A tryptophan, its broad ring set among aliphatic and acidic side chains, marked the binding site on the target, a zinc finger CGNR domain-containing protein from Actinomycetes. Every structure described here, like every gain, loss or lack of effect, was computed rather than measured.

Target sequence: MTYRPELIGGHLALDLVNTVAWRLDPGRTVDRFAELSNVECWLLAAGVITDGAVVTRRLCDDLVAARDIAYDVLASLANGQLPDPAPIDALQGLIVEVVRSASVEVSPFEWRADDPGGAVRLAVWRLFEDEDLSRLRQCGDDGCGWLFLDRSKNGSRRWCSSADCGNRARARRHYERTRDGSRP

Starting 68-residue minibinder: MPKIFQFIMLSQLLYRFLMEHRRGELSEDTIAALVEGYKRARIKNLKFLYEIFFNAIGVDPDNYKGRQ

Predicted complex (target, then binder):
């Protein structure tokens, strides 16, 4: 079955971190970016490239590095936890490097990137700049690990809404965990 | 003040805080700097990030009685 990206994070930077499926279940974890053709599929689906763009190993490696740095910080924040110092330092380094490489508008200050790698990495900064991170959630499924912005009216969205995550896996794992946890 | 400068300042303060905290050497000067940054922050996400750190160490930034 061909990889079809599920862009349910509500922001390009979150859709990037969600290219690892089942992050919290080591037996099921799938890194979609392990295959270069999946990186191309994702960039097309996300509207970052058009047909005919060249997707190199270097671009993939840059995206994977940014993805993993962003996840380490964002998952801690979504769960109200203190991140480790190394991910914080790495995130600062990522943001500084992407703005050093971007084009600069000085009135107003506006960072622009013409290449796909820069555009996606700049989105990591824009997530922190523009979005309400108090609405950042990690999926309620015990194995999923996907991140999203909860833009629902009452702020009550608990699951990522993925078909792969949602009905089958959520129901089975949550039910079994709840039954085990209720023992006297 | 541009949002990127505020974020860079916050990230450097948070890195210093995390390193001191991990070493068991968290200083009153670092906590006071974070409290001052929190009080001056005008960006919603910066306040949210500060709040995560204050909750983790049990400090109420609105009632902190640090060094003069």
């Amino acid at each position: 079955m061909t990889y079809r990206p599920e862009l349910i994070g509500g922001h390009l930077a979150l859709d990037l971190v969600n290219t690892v499926a089942w992050r919290l279940d080591p037996g099921r974890t799938v890194d979609r970016f392990a295959e270069l053709s999946n990186v191309e599929c994702w960039l097309l689906a996300a509207g970052v490239i058009t047909d005919g763009a060249v997707v190199t190993r270097r671009l993939c490696d840059d995206l994977v590095a940014a993805r993993d740095i962003a996840y380490d910080v964002l998952a801690s924040l979504a769960n109200g936890q203190l991140p480790d110092p190394a991910p914080i330092d790495a995130l600062q380094g990522l943001i500084v490097e992407v703005v050093r490489s971007a084009s600069v508008e000085v009135s107003p200050f506006e960072w622009r990137a013409d290449d796909p790698g820069g555009a996606v990495r700049l989105a990591v900064w824009r997530l922190f700049e523009d979005e309400d991170l108090s609405r950042l959630r990690q999926c309620g499924d015990d194995g999923c690990g996907w991140l999203f912005l909860d833009r629902s009216k009452n702020g009550s969205r608990r699951w990522c809404s993925s078909a792969d995550c949602g009905n089958r896996a959520r129901a089975r794992r949550h039910y079994e965990r709840t039954r085990d946890g209720s023992r006297p | 003040m541009p949002k990127i400068f505020q974020f860079i300042m916050l990230s450097q303060l948070l890195y210093r805080f995390l390193m001191e905290h991990r070493r068991g050497e968290l200083s009153e000067d670092t906590i006071a700097a974070l409290v001052e940054g929190y009080k001056r922050a005008r960006i919603k996400n910066l306040k949210f990030l500060y709040e995560i750190f204050f909750n983790a160490i049990g400090v109420d930034p609105d009632n902190y009685k640090g060094r003069q």

Binder helix 1 placed Phe7 against target Leu91, Ile95, Trp125 and Phe128. Helix 3 covered target Leu77 and Leu82, and its Asn45 hydrogen-bonded to the target backbone at Phe128, Glu131 and Leu133. Each step altered the best binder so far, called the parent sequence.

## Step 1: Position 9

Met9Glu was predicted to be tolerated, with no gain to justify keeping it. Neither side chain at this helix 1 position had a lasting contact with the target, which probably explained the indifference to charge.

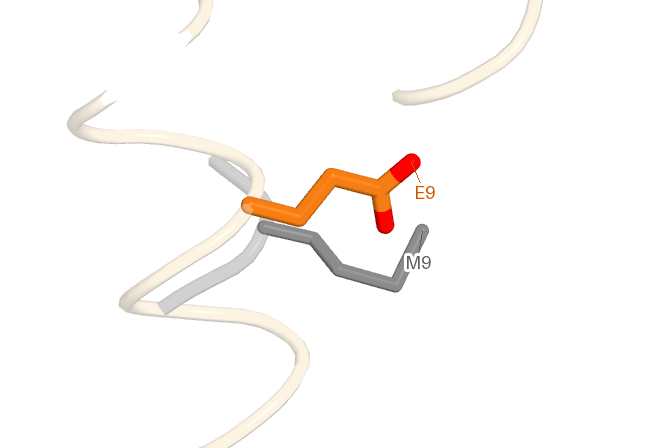
Met9Glu, with the old side chain gray and the new orange; target residues, blue in other close-ups, were too distant to draw. The close-ups each come from a single predicted structure, whose polar contacts are dashed; the text goes by what most predictions agree on, which may be fewer bonds.

## Step 2: Positions 7, 22 and 49

Phe7Trp/Arg22Lys/Leu49Phe was about level with the parent sequence by the score and was set aside. Trp7 retained only target Phe128, and Lys22 lost target Pro85. Phe49, however, reached beyond target Leu77 to Val73 and Phe128, so gains on helix 3 may have offset losses on helix 1.

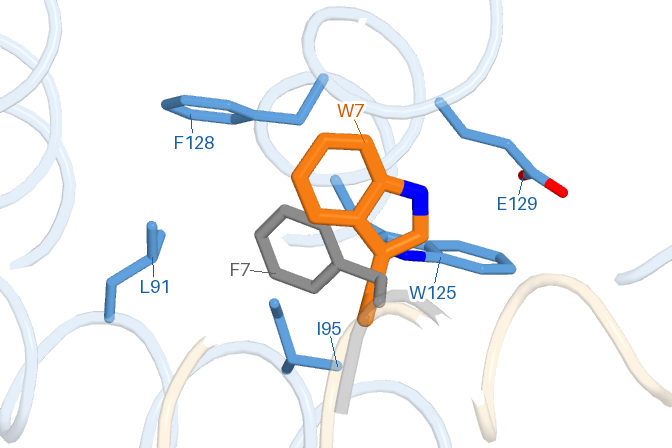
Phe7Trp with target Leu91, Ile95, Trp125, Phe128 and Glu129.

## Step 3: Positions 2, 7 and 19

Pro2Glu/Phe7Val/Met19Ile was predicted to be damaging. The complex could not be modelled reliably. Valine was plausibly too small for the hydrophobic patch that Phe7 had covered, although replacing Met19, which had touched target Pro85, or the loop residue Pro2 could also have mattered.

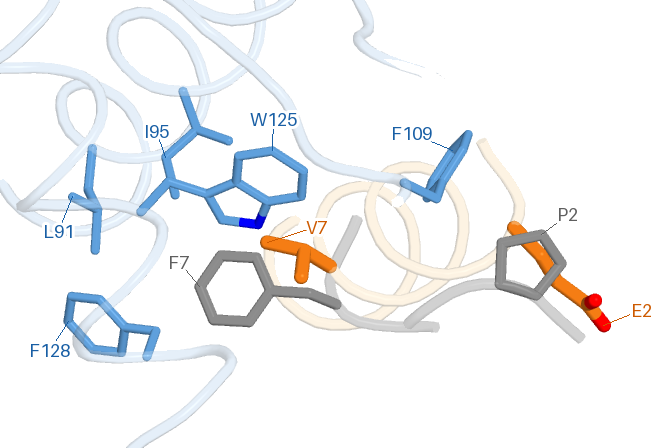
Phe7Val and Pro2Glu with target Leu91, Ile95, Phe109, Trp125 and Phe128.

## Step 4: Positions 12 and 49

Gln12Arg/Leu49Ile was far superior by the score and gave the new parent sequence. Arg12 lay against target Gln92, which glutamine had only grazed. The β-branched Ile49 kept target Leu77 and added Phe128, while binder Ile4 and Ile8 both gained target Ile95. Closer packing along both helices was a likely cause, but this step could not apportion the credit.

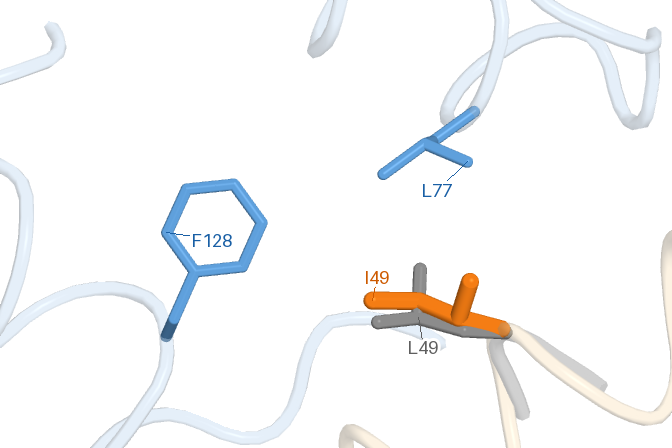
Leu49Ile with target Leu77 and Phe128.

## Step 5: Positions 40, 41 and 65

Arg40Glu/Ala41Thr/Lys65Arg was predicted to be advantageous, and all three changes were carried forward. These positions, in helix 2 and the loops, made no persistent target contact before or after. The contacts did not explain the gain.

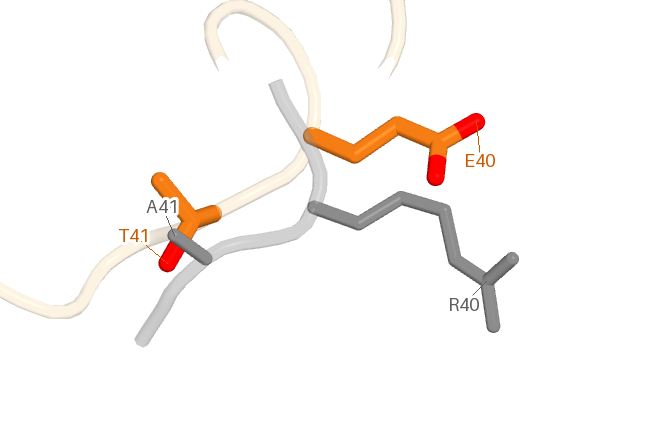
Arg40Glu and Ala41Thr, with no target residue near enough to draw.

## Step 6: Positions 45 and 52

With Asn45Arg/Ile52Trp the score hardly moved, and the parent sequence stood. In a shifted pose, Arg45 bonded to the target backbone at Glu129 and Glu131, perhaps compensating for the lost asparagine bonds. Trp52 met the same target residues as isoleucine had: Leu77, Gly80 and Gln81.

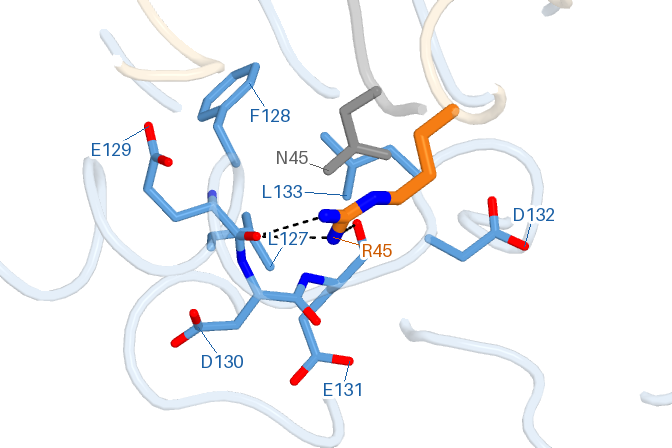
Asn45Arg beside the target segment from Leu127 to Leu133.

## Step 7: Positions 49 and 53

Ile49Leu/Phe53Tyr was predicted to be severely damaging. No dependable pose emerged. Ile49 had touched target Leu77 and Phe128, and Phe53 target Leu82 and Pro83; altered branching, a hydroxyl in nonpolar surroundings, or both might have been responsible.

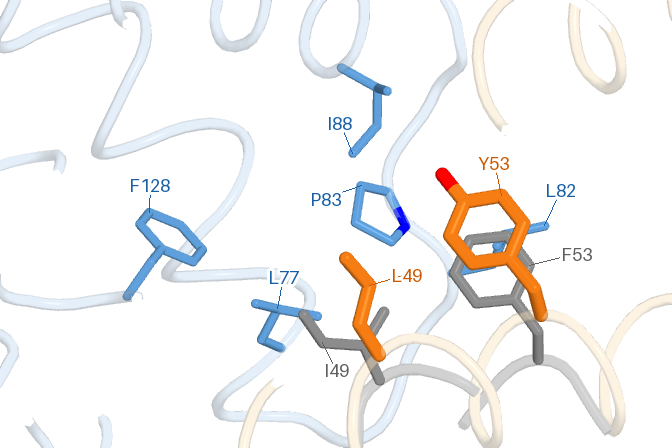
Phe53Tyr and Ile49Leu with target Leu77, Leu82, Pro83, Ile88 and Phe128.

## Step 8: Positions 4 and 56

The pair Ile4Leu/Ala56Leu proved far inferior by the score. Leu4 held target Val99 and Trp125 but lost Ile95. Leu56 reached target Gln81 as well as Leu82, while binder Leu18 lost target Pro83 and Ile88, suggesting that added bulk disturbed packing around this target loop.

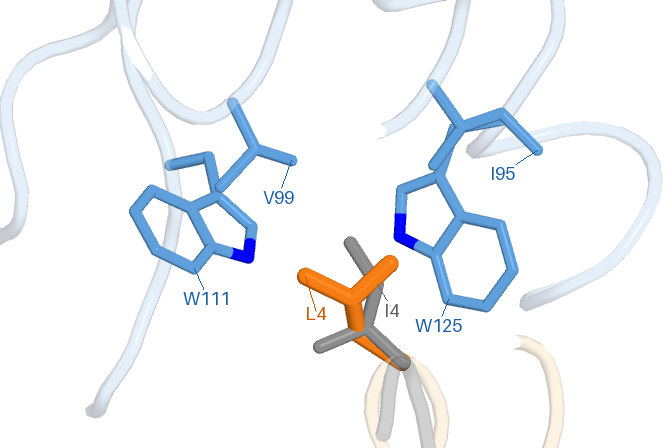
Ile4Leu with target Ile95, Val99, Trp111 and Trp125.

## Step 9: Position 49

The reversion Ile49Leu, made alone, was predicted to be highly damaging. Leucine kept target Leu77 but lost Phe128. Because the two side chains are isomers, shape rather than size appeared decisive. Merely reaching Phe128 might not suffice, since Phe49 had done so in step 2, among other changes, without net benefit.

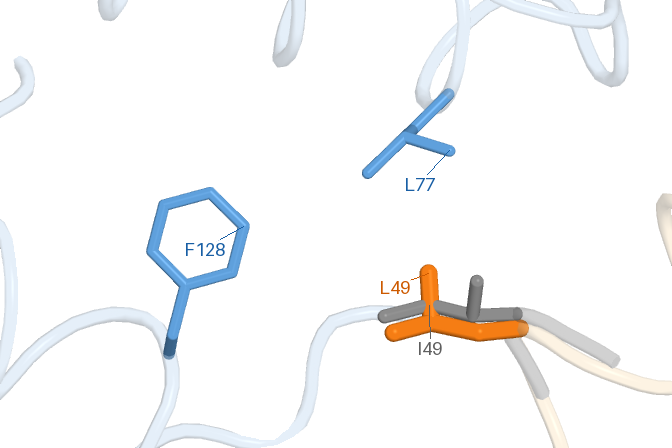
Ile49Leu with target Leu77 and Phe128.

## Step 10: Positions 44, 48 and 51

Lys44Pro/Phe48Tyr/Glu51Arg, all in helix 3, was inferior to the parent sequence by the score. Pro44 gave up a salt bridge to target Asp132, Tyr48 preserved the ring's contacts with target Leu133 and Ser134, and position 51 stayed off the interface. No single change could be blamed from this comparison.

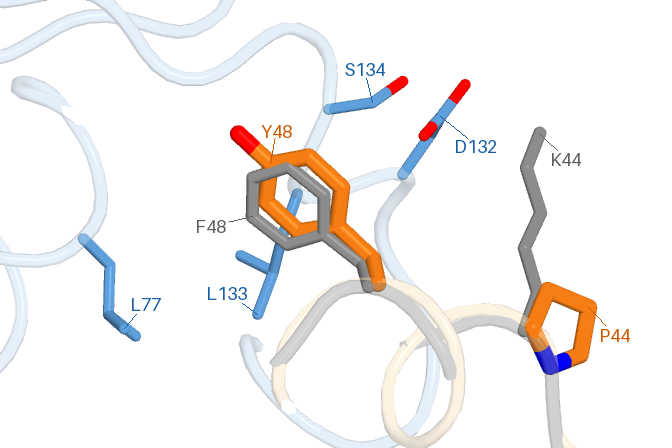
Phe48Tyr and Lys44Pro with target Leu77, Asp132, Leu133 and Ser134.

## Step 11: Positions 22, 45 and 52

For Arg22Val/Asn45His/Ile52Phe, the predicted damage was large. The binder adopted a different pose, in which Val22 lacked the arginine's salt bridge to target Asp84 and Phe52 had no stable partner. His45 touched target Leu77 and Ser134 without the asparagine's backbone hydrogen bonds, so several anchors seemed to have failed together.

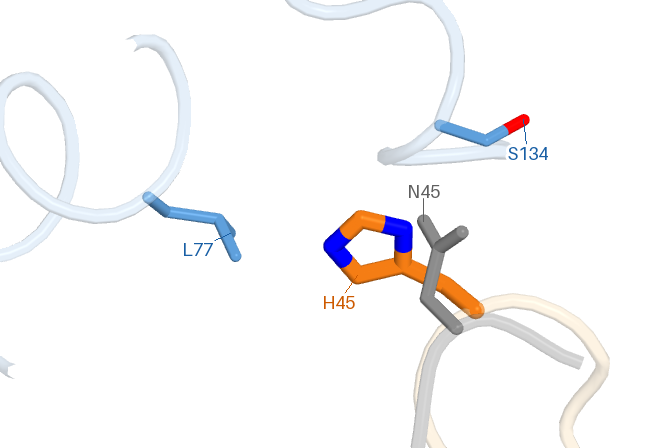
Asn45His with target Leu77 and Ser134, the old binder superposed on the new pose.

## Step 12: Positions 11, 52 and 53

Ser11Tyr/Ile52Asp/Phe53Ile was greatly inferior by the score. In a rearranged complex, position 11 left target Gln92 for Leu77, Leu82, Pro83 and Ile88, while Asp52 and Ile53 disengaged. The tyrosine apparently took over surface that helix 3 had covered, and a carboxylate was probably a poor partner for target Leu77.

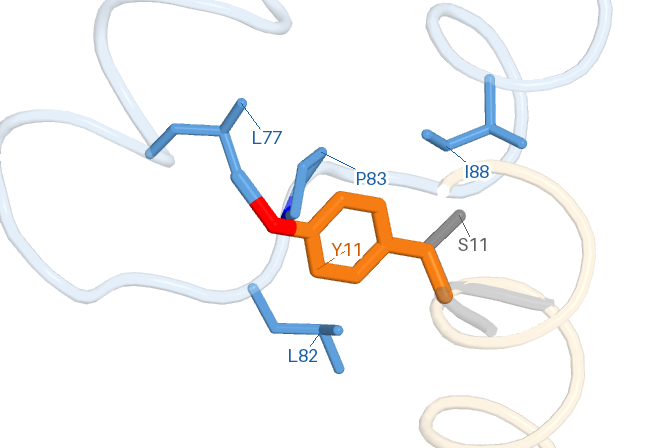
Ser11Tyr with target Leu77, Leu82, Pro83 and Ile88, the old binder superposed on the new pose.

## Step 13: Positions 8 and 18

Ile8His/Leu18Pro was predicted to be damaging. The more polar His8 lost target Gln92, Ile95 and Val96. Pro18 kept target Leu82 but not Pro83, Pro85 or Ile88, and, lacking an amide hydrogen, may also have distorted helix 1.

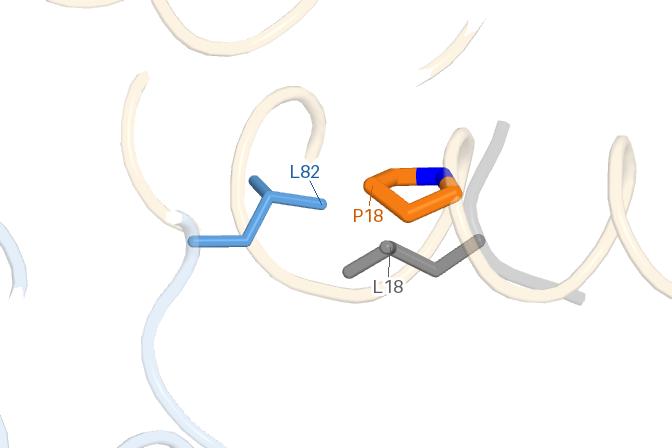
Leu18Pro with target Leu82, the old binder superposed on the new pose.

## Step 14: Positions 3, 14 and 53

Lys3Glu/Leu14Trp/Phe53Leu left the design far inferior by the score. Trp14 gained packing against target Leu77, Pro83 and Ile88, but Leu53 lost target Pro83 and only brushed Leu82. Position 3 remained peripheral, though it now carried negative charge where lysine had approached target Glu129. Repulsion, crowding or the missing ring at 53 could have outweighed the new contacts.

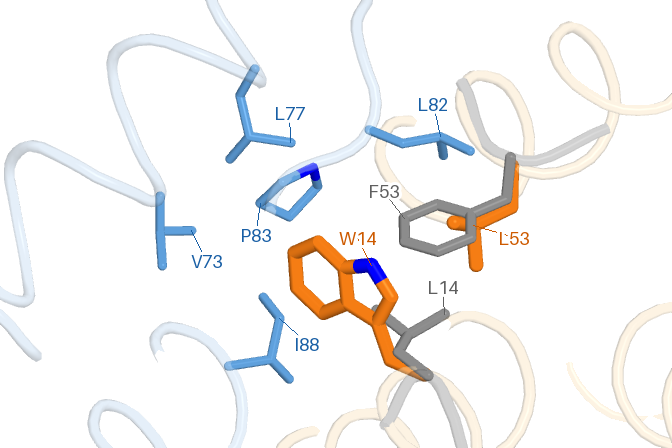
Leu14Trp and Phe53Leu with target Val73, Leu77, Leu82, Pro83 and Ile88.

## Step 15: Position 56

Ala56Leu on its own was predicted to be severely damaging. Alanine had rested against target Leu82, whereas the leucine variant could not be placed with confidence. Space beside the target loop was probably limited, and this change could have accounted for the loss in step 8.

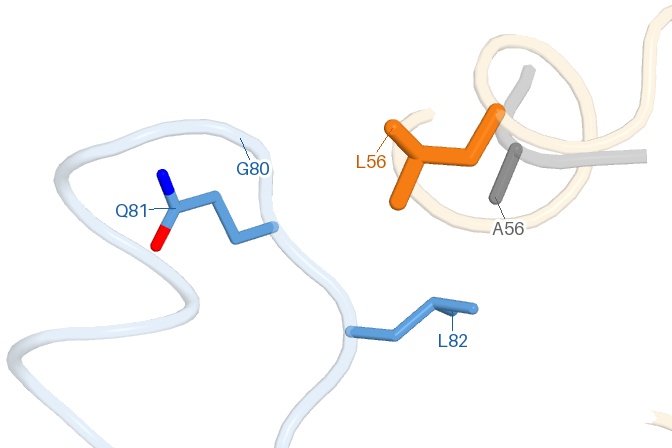
Ala56Leu with target Gly80, Gln81 and Leu82.

## Step 16: Position 44

Lys44Pro alone was predicted to be strongly advantageous and was adopted. The salt bridge to target Asp132 disappeared, and proline formed no lasting contact in its place. The pose shifted: binder Pro2 met target Trp125, and Lys3 gained a backbone hydrogen bond to target Glu129, while binder Ile4, Tyr15 and Phe17 lost target Val99, Asp89 and Leu82, respectively.

Proline often suits the start of a helix and may have steadied helix 3 next to Asn45. The loss in step 10 thus seemed to stem from Phe48Tyr, Glu51Arg or their combination with proline.

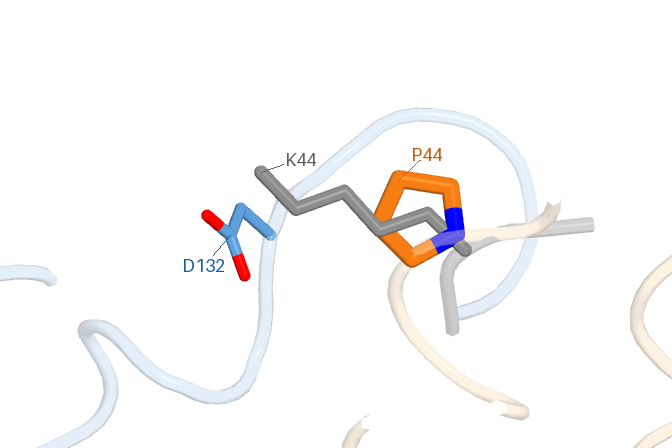
Lys44Pro with target Asp132.

## The resulting design

The best design came from step 16. It carried Gln12Arg/Arg40Glu/Ala41Thr/Lys44Pro/Leu49Ile/Lys65Arg, was far superior to the start by the score, and had a confidently predicted interface.

Final sequence: MPKIFQFIMLSRLLYRFLMEHRRGELSEDTIAALVEGYKETRIPNLKFIYEIFFNAIGVDPDNYRGRQ

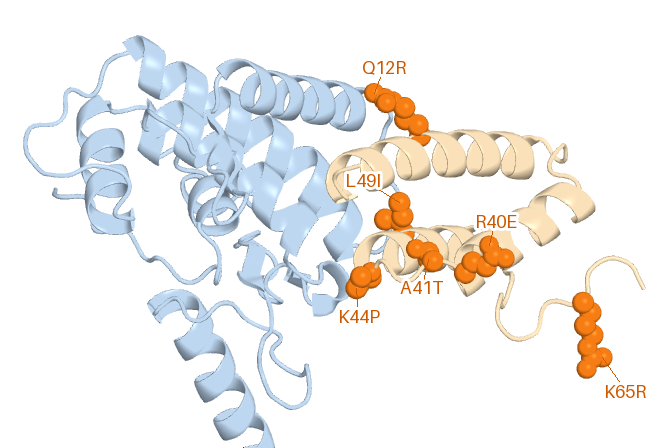
The final complex, with the target pale blue, the binder pale orange, and side chains that differed from the start as orange spheres.

The predictions favored a hydrophobic face on two helices, edged by polar anchors. On helix 1, aliphatic Ile4 and Ile8 and aromatic Phe7 together covered target Leu91, Ile95, Trp125 and Phe128, while Arg12 formed a salt bridge to target Asp89 and a hydrogen bond to Gln92. On helix 3, position 45 suited a side chain able to hydrogen-bond to the target backbone, and nonpolar Phe48, Ile52 and Phe53 covered target Leu77 and Leu82, aided by Leu14 and Leu18 of helix 1.

Single changes supported proline over lysine at 44, isoleucine over leucine at 49 and alanine over leucine at 56, although none was a steady contact in the final pose. The clearest things to avoid were therefore leucine at 49 and added bulk at 56. Less certainly, because they came in combinations, the predictions also disfavored removing the rings at 7 and 53, polar residues at 8 and 52, and proline at 18.